Client: What surface of the target does the binder cover?

Consultant: A largely helical, acid-rich patch with some hydrophobic side chains and adjoining loops, on a Sphingobacteriaceae protein annotated as containing a tail specific protease N-terminal domain. Every structure and outcome here is predicted, not measured.

Client: Here is the target: MKKLLLMLLLTGAVVLPSFSQTLPRMDRYDLETEEGVIDADSIALPLAEYLFKVPAIKDDPARLRAMNFLNKWMEETPSFEFILDEDIMANFEEDRDITDLYMAALTKYQLQNPDIEDDRKISIGALKLLLDYADNDDNFVLLRDDMSRLMVAYKEGKLEQAL

And the starting nanobody, numbered sequentially rather than by an antibody scheme: QVQLQESGGGLVQAGGSLRLSCAASGRTFGRGHMGWFRQAPGTEREFVAAINSLFGITYYADSVKGRFTISIDKAKNTVYLQMNSLKPEDTAVYYCAAGSALRFKGSYQYWGQGTQVTVSS

Here is the predicted structure of the unmutated complex.
Amino acid sequence: MKKLLLMLLLTGAVVLPSFSQTLPRMDRYDLETEEGVIDADSIALPLAEYLFKVPAIKDDPARLRAMNFLNKWMEETPSFEFILDEDIMANFEEDRDITDLYMAALTKYQLQNPDIEDDRKISIGALKLLLDYADNDDNFVLLRDDMSRLMVAYKEGKLEQAL
Amino acid sequence: QVQLQESGGGLVQAGGSLRLSCAASGRTFGRGHMGWFRQAPGTEREFVAAINSLFGITYYADSVKGRFTISIDKAKNTVYLQMNSLKPEDTAVYYCAAGSALRFKGSYQYWGQGTQVTVSS
Repeated sequence: MKKLLLMLLLTGAVVLPSFSQTLPRMDRYDLETEEGVIDADSIALPLAEYLFKVPAIKDDPARLRAMNFLNKWMEETPSFEFILDEDIMANFEEDRDITDLYMAALTKYQLQNPDIEDDRKISIGALKLLLDYADNDDNFVLLRDDMSRLMVAYKEGKLEQAL
Repeated sequence: QVQLQESGGGLVQAGGSLRLSCAASGRTFGRGHMGWFRQAPGTEREFVAAINSLFGITYYADSVKGRFTISIDKAKNTVYLQMNSLKPEDTAVYYCAAGSALRFKGSYQYWGQGTQVTVSS
């Protein structure tokens, strides 16, 4: 009796949040059809927002699933045109982790700013979003050579000049 | 600023093969899609194949699936179209195209001059 009551008190005191409970459901969307891709437009922004609310833990299954879904949706949706700026992309083209984060940033920024049509302005806005996320050490983002240079320029208010 | 130059077109018998090349000069490849389009006399230009230069994902028109293969050599700034089991209906001017859009049906800003492919019966 005493051991059971103590174990119930200990097990009832802690509720651990799960990242899967904040992750939008992807399993109801069929990205193999145009209709299914268009239906998935509704979860693209929530997925991109999720990716910037959690740390960039390498090989996290929830993050990998969200990134893979988002990347395929970005390539196939007729509802948006995502333009890749060569001067920006060149700074991380060999870094798949940074490239995937940038794709999520591009989705988030463009969908949150539907009145911005300047592709260069959208691309820089996405880059700033990525750099803000990376500047928080708790997100575990590693920046290499060119990206480290861009971070310094960004903090000095000179990001666009450095591109 | 990107210039595209096709090569490898010509005359071939039905059932034969050709390999088209598209060399890009000027800036580095766009980070979106590179593709091949074709136009026969009296028809609209139609999509043939595209490759996402970032992830290497390929797309094909239904009429060429299983017979044509698109590939890219980033070091040479060159995209290829391997055309096997050619049919007379594949006769067209083939155009290379490049763009910065991620979606393969998105905008293509740069176009080659075209190369003639003729498939005889």

In the first round, which way would mutating binder phenylalanine 104 to lysine move binding?

Consultant: Sharply downward, by prediction. Phe104, in CDR3, only grazes target Glu75, yet with lysine there is no reliable pose. So slight a contact doesn't explain the loss. The parent sequence, our best so far, stays.

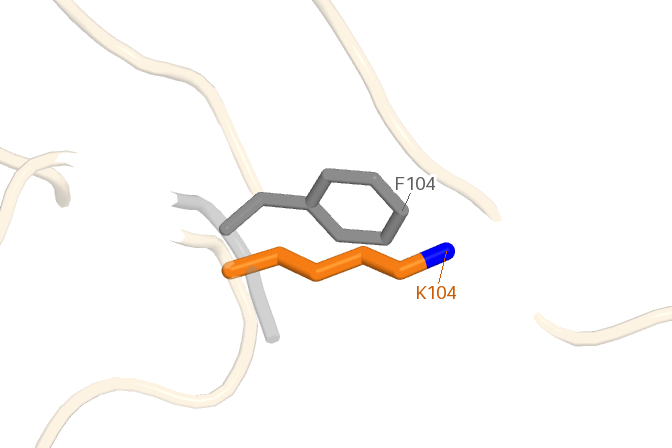
Phenylalanine 104 to lysine, old side chain gray and new orange, with no target residue near enough to appear in blue. The close-ups each come from a single predicted structure, whose polar contacts are dashed; only those that persist from model to model count as bonds in the text.

Client: Should phenylalanine 55 to leucine go into affinity maturation?

Consultant: No, it is predicted to undermine binding. This CDR2 ring rests against target Arg96 and Thr99, and leucine leaves the pose uncertain. A broad, flat side chain probably fits better.

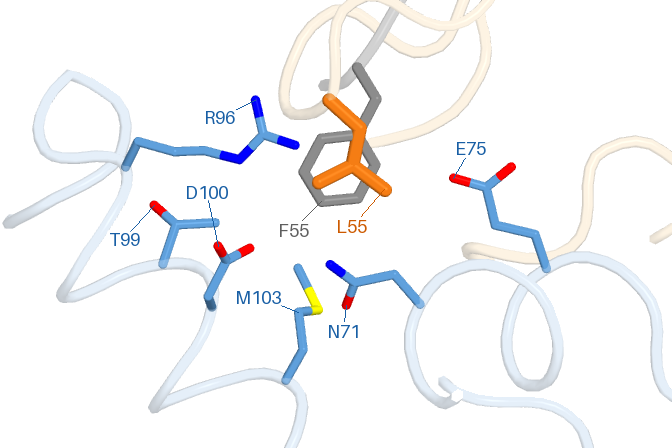
Phenylalanine 55 to leucine, with target Asn71, Arg96 and Thr99.

Client: Is arginine 31 to valine likely to make the binder stickier?

Consultant: Yes, likely stickier in the model, so it joins the parent sequence. In CDR1, arginine touches target Leu84 and Met89 and forms a salt bridge with Glu93. Valine lies against Leu84 and Glu86 instead. A compact hydrophobic group apparently outweighs that charge pair.

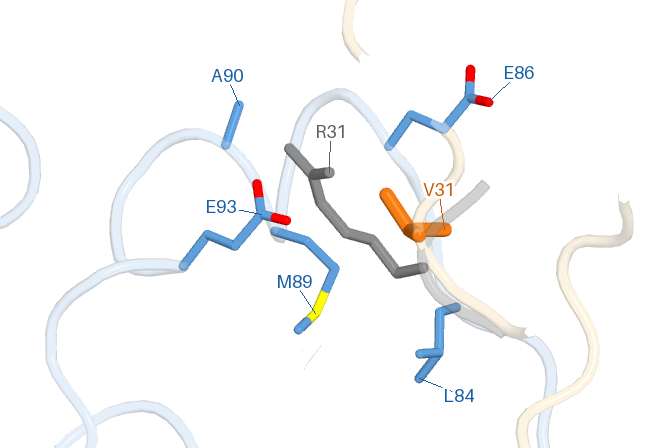
Arginine 31 to valine, with target Leu84, Glu86, Met89 and Glu93.

Client: On this parent sequence, where would phenylalanine 104 to lysine take binding?

Consultant: Steeply downward again, the prediction says. A glancing contact with target Glu75 gives way to no dependable pose, so we keep phenylalanine.

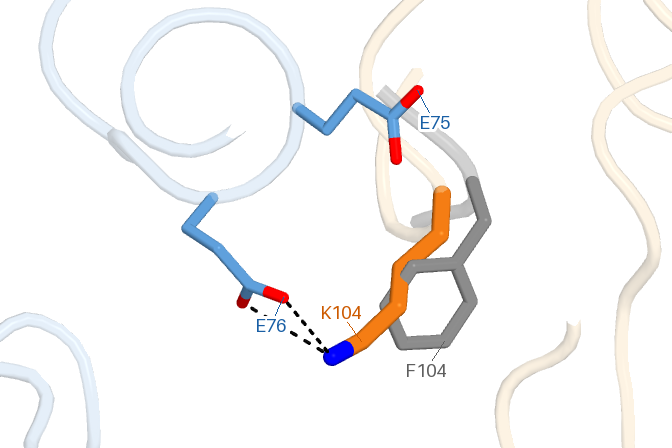
Phenylalanine 104 to lysine, with target Glu75 and Glu76.

Client: Should we adopt isoleucine 57 to tryptophan with glycine 99 to serine?

Consultant: Yes, the pair is predicted to boost binding, and both carry forward. In CDR2, isoleucine hardly reaches target Glu75, whereas tryptophan spreads across Asn71, Lys72 and Glu75. Binder His33 also gains a hydrogen bond to that glutamate. Neither residue at CDR3 position 99 makes a lasting contact, though this round can't apportion credit.

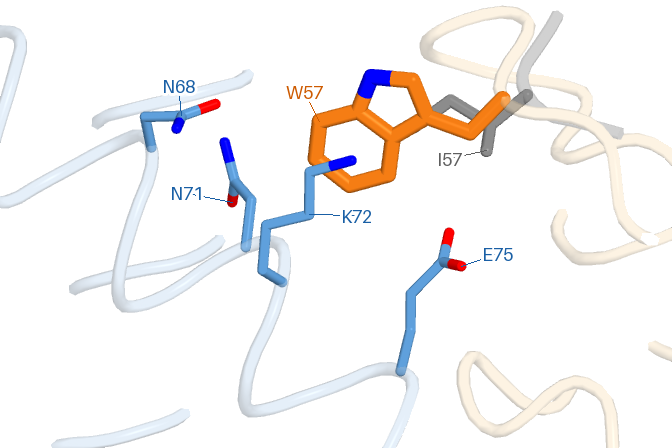
Isoleucine 57 to tryptophan, with target Asn71, Lys72 and Glu75.

Client: Would tyrosine 59 to valine plus arginine 103 to glutamate make it stickier?

Consultant: No, the model has it less sticky, so both are dropped. CDR2's Tyr59 hydrogen-bonds to target Glu75, and valine loses touch. In CDR3, glutamate gives up arginine's contact with target Pro78 and its bond to the Thr77 backbone, while setting an acid beside Glu75. Either mutation could be responsible.

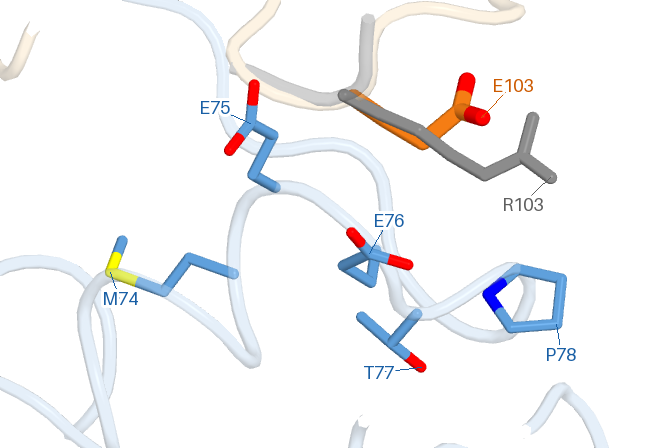
Arginine 103 to glutamate, with target Glu75, Thr77 and Pro78.

Client: In what direction would leucine 102 to proline move binding?

Consultant: Far downward, as computed, so leucine stays. This CDR3 residue nestles among target Met74, Phe82, Leu84 and Met103, and bonds backbone to backbone with Phe82. Proline loses Met103 and that hydrogen bond. Its lack of a backbone NH is a plausible cause.

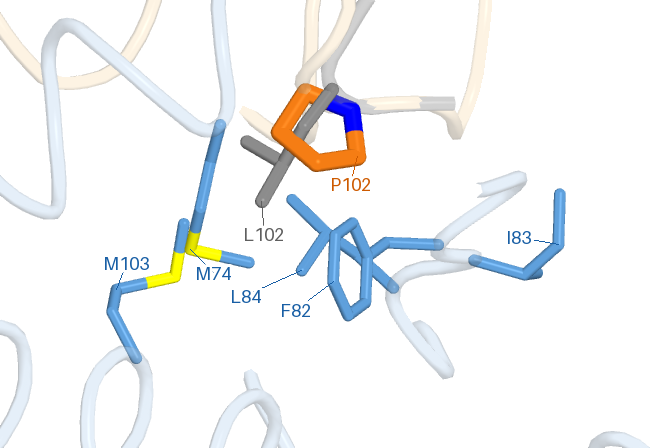
Leucine 102 to proline, with target Met74, Phe82, Leu84 and Met103.

Client: Does glycine 32 to phenylalanine belong in the design?

Consultant: No, predicted binding suffers badly. The CDR1 glycine just brushes target Leu84. Phenylalanine presses against it, but binder Val31 and Leu54 lose their own contacts there, suggesting the ring crowds them out.

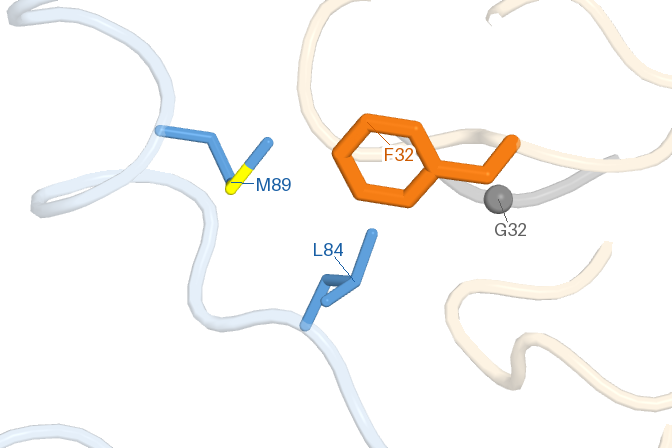
Glycine 32 to phenylalanine, with target Leu84 and Met89.

Client: Are leucine 54 to methionine, tyrosine 59 to phenylalanine and arginine 103 to phenylalanine likely to add stickiness together?

Consultant: No, they are expected to reduce it, and none is kept. In CDR2, methionine retains leucine's contacts with target Leu84 and Met103 but loses Met89. Phe59 lacks the hydroxyl that bonds to target Glu75. Binder Phe103 lies along target Glu76, Thr77 and Pro78 without arginine's backbone bond. No single culprit is isolated.

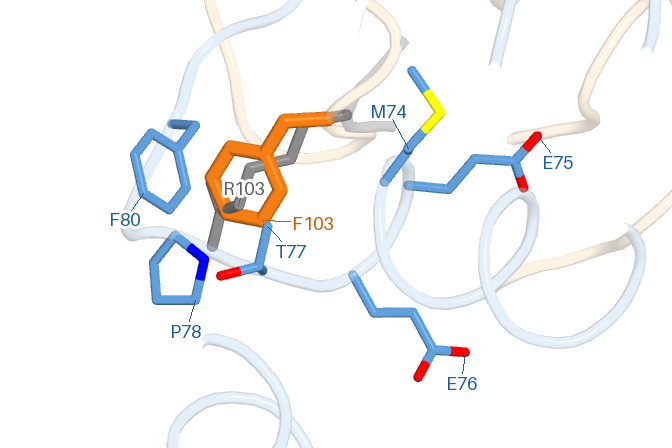
Arginine 103 to phenylalanine, with target Glu76, Thr77 and Pro78.

Client: How would leucine 102 to isoleucine shift binding?

Consultant: Predicted binding stays about put, as does the parent sequence. Isoleucine keeps the same hydrophobic partners and the backbone bond to target Phe82, so the site seems to accept either shape.

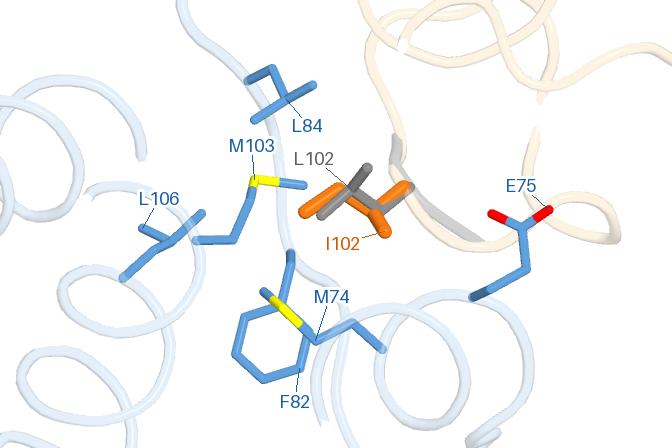
Leucine 102 to isoleucine, with target Met74, Phe82, Leu84 and Met103.

Client: Should we take tryptophan 57 back to isoleucine?

Consultant: No, that is predicted to weaken binding. Contact with target Asn71 and Lys72 disappears, as does binder His33's bond to target Glu75. Ser99 remains in the binder, so this round shows the tryptophan itself contributes, probably by covering more of the helix.

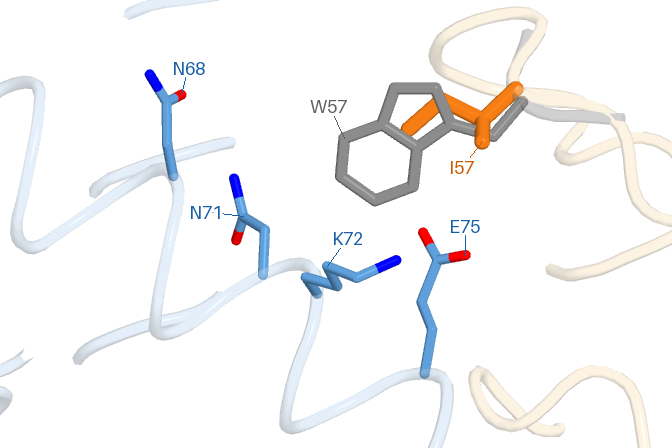
Tryptophan 57 to isoleucine, with target Asn71, Lys72 and Glu75.

Client: Would leucine 102 to glutamate, arginine 103 to asparagine and phenylalanine 104 to tyrosine make it stickier?

Consultant: No, likely less sticky by prediction, so we leave them out. Glu102 keeps the backbone bond but, of leucine's hydrophobic partners, retains only target Met74, and it brings a like charge near Glu75. Asn103 loses target Pro78, while Tyr104 preserves the backbone bond that Phe104 now makes with Glu75. The misplaced acid is a suspect, though not tested alone.

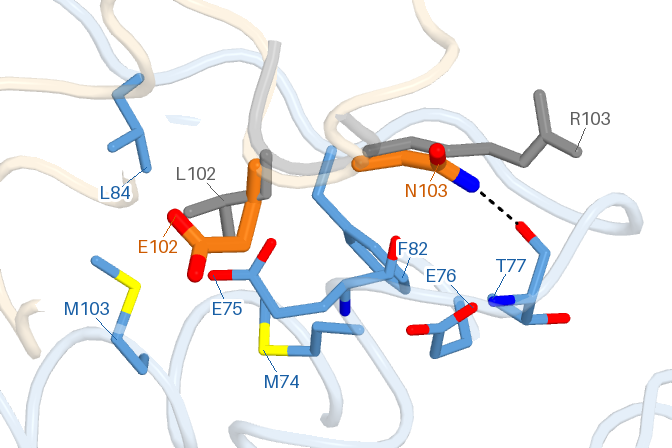
Leucine 102 to glutamate and arginine 103 to asparagine, with target Met74, Glu75, Thr77 and Phe82.

Client: What direction would phenylalanine 55 to tyrosine give?

Consultant: Essentially none in the model, so phenylalanine stays. Both rings sit against target Asn71, Arg96 and Thr99. Tyrosine adds a hydrogen bond to target Asp100, which may merely replace bonds to water.

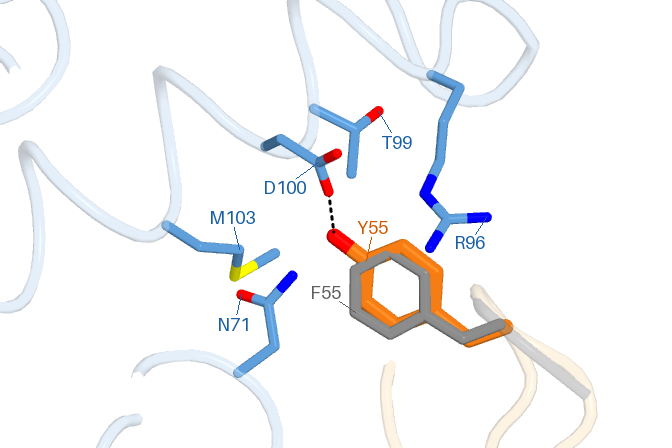
Phenylalanine 55 to tyrosine, with target Asn71, Arg96, Thr99 and Asp100.

Client: Should phenylalanine 104 to lysine go into the current parent sequence?

Consultant: Yes, here it is predicted to boost binding, and it carries forward. Lysine keeps the backbone bond to target Glu75, lies against Glu75 and Glu76, and forms a salt bridge with Glu76. Since its last trial, the binder has gained Trp57 and Ser99. These may settle the pose so that the charge can meet its partner.

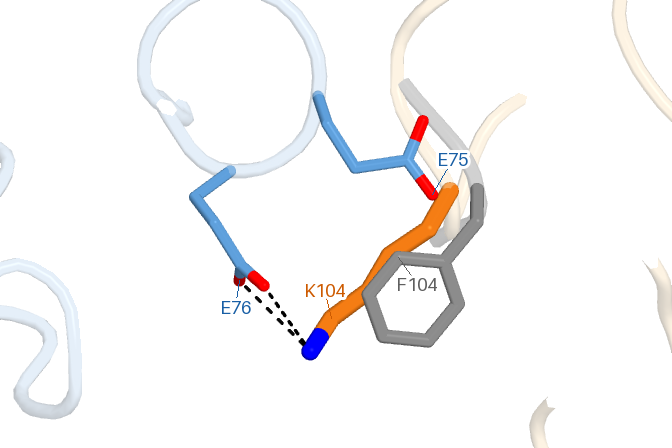
Phenylalanine 104 to lysine, with target Glu75 and Glu76.

Client: Is leucine 102 to isoleucine with arginine 103 to leucine likely to be stickier?

Consultant: No, it is modelled as less sticky, and we keep neither. Ile102 loses target Met103. Binder Arg103 now bonds to the target's Pro78 backbone and pairs with Glu81, whereas leucine only touches Glu76. Isoleucine alone was neutral in an earlier parent sequence, so suspicion leans toward Leu103.

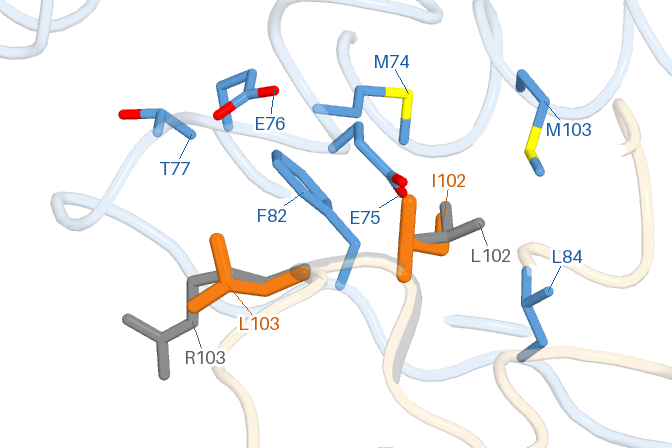
Leucine 102 to isoleucine and arginine 103 to leucine, with target Met74, Glu76, Phe82 and Met103.

Client: Which way would glycine 32 to aspartate move binding?

Consultant: Strongly downward, by prediction, so glycine remains. Aspartate pushes against target Leu84 and puts a negative charge near Glu75, while binder Leu54 loses its hydrophobic partners. Repulsion may contribute, but uncharged phenylalanine also fared badly, pointing to a lack of room.

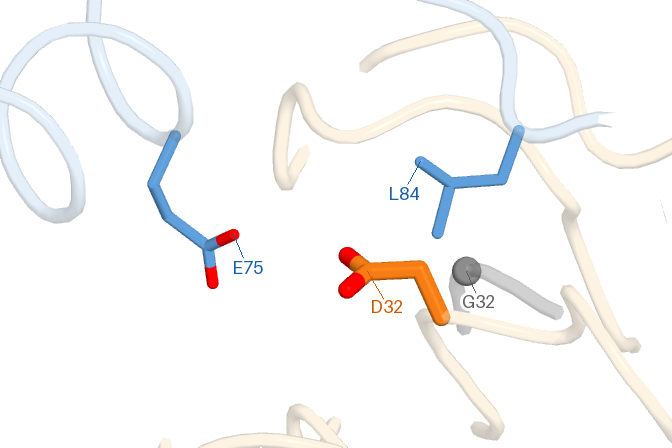
Glycine 32 to aspartate, with target Glu75 and Leu84.

Client: Should phenylalanine 29 to glycine, tryptophan 57 to tyrosine and arginine 103 to tyrosine go in?

Consultant: Yes, together they are predicted to improve binding, and all carry forward. CDR1 position 29 only skims the target with either residue. Tyr57 keeps tryptophan's contacts and adds a hydrogen bond to the target's Lys72 backbone. Tyr103 trades arginine's polar bonds for packing along target Glu76, Thr77 and Pro78, while binder Tyr59 lets go of Glu75. Phe103 packed similarly in a losing combination, so Tyr103 can't claim the credit, nor can either companion.

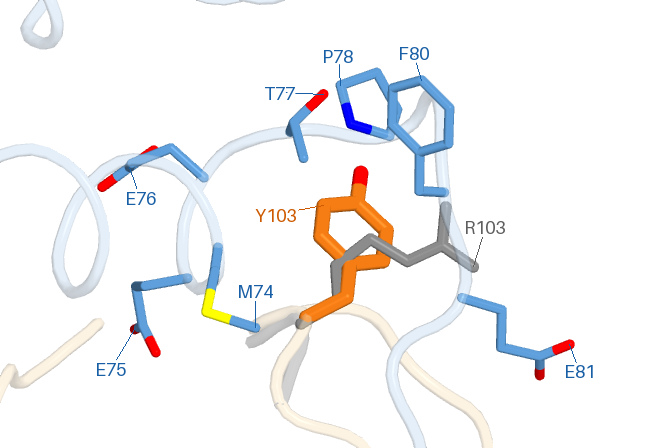
Arginine 103 to tyrosine, with target Glu76, Thr77, Pro78 and Glu81.

Client: Which design is best overall?

Consultant: That one, with a confidently modelled interface and far better predicted binding than the start. It carries Gly29, Val31, Tyr57, Ser99, Tyr103 and Lys104.

Its sequence: QVQLQESGGGLVQAGGSLRLSCAASGRTGGVGHMGWFRQAPGTEREFVAAINSLFGYTYYADSVKGRFTISIDKAKNTVYLQMNSLKPEDTAVYYCAASSALYKKGSYQYWGQGTQVTVSS

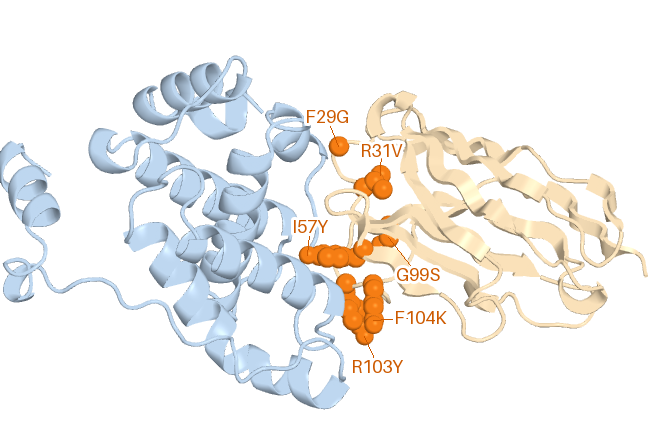
The whole final complex, target pale blue and binder pale orange, with side chains that differ from the start as orange spheres.

Client: So what does this target want from a binder?

Consultant: The predictions favor hydrophobic packing around target Leu84 and Met103, supplied by binder Leu54 and by leucine or isoleucine at 102, with backbone bonds from binder 100 and 102 to target Leu84 and Phe82. They favor aromatic rings at binder 55 and 57 against the helices, and valine over arginine at 31.

Around that core, binder His33 and Asn52 hydrogen-bond to target Glu75, and binder Arg27 pairs with target Glu86 and Asp87. Arginine or tyrosine at binder 103 appears workable. Lysine at 104 suits target Glu76, but helps only in the background with Trp57 and Ser99.

The predictions argue against proline at binder 102, replacing Gly32, trading the rings at 55 or 57 for aliphatic side chains and, more tentatively, placing acids near target Glu75.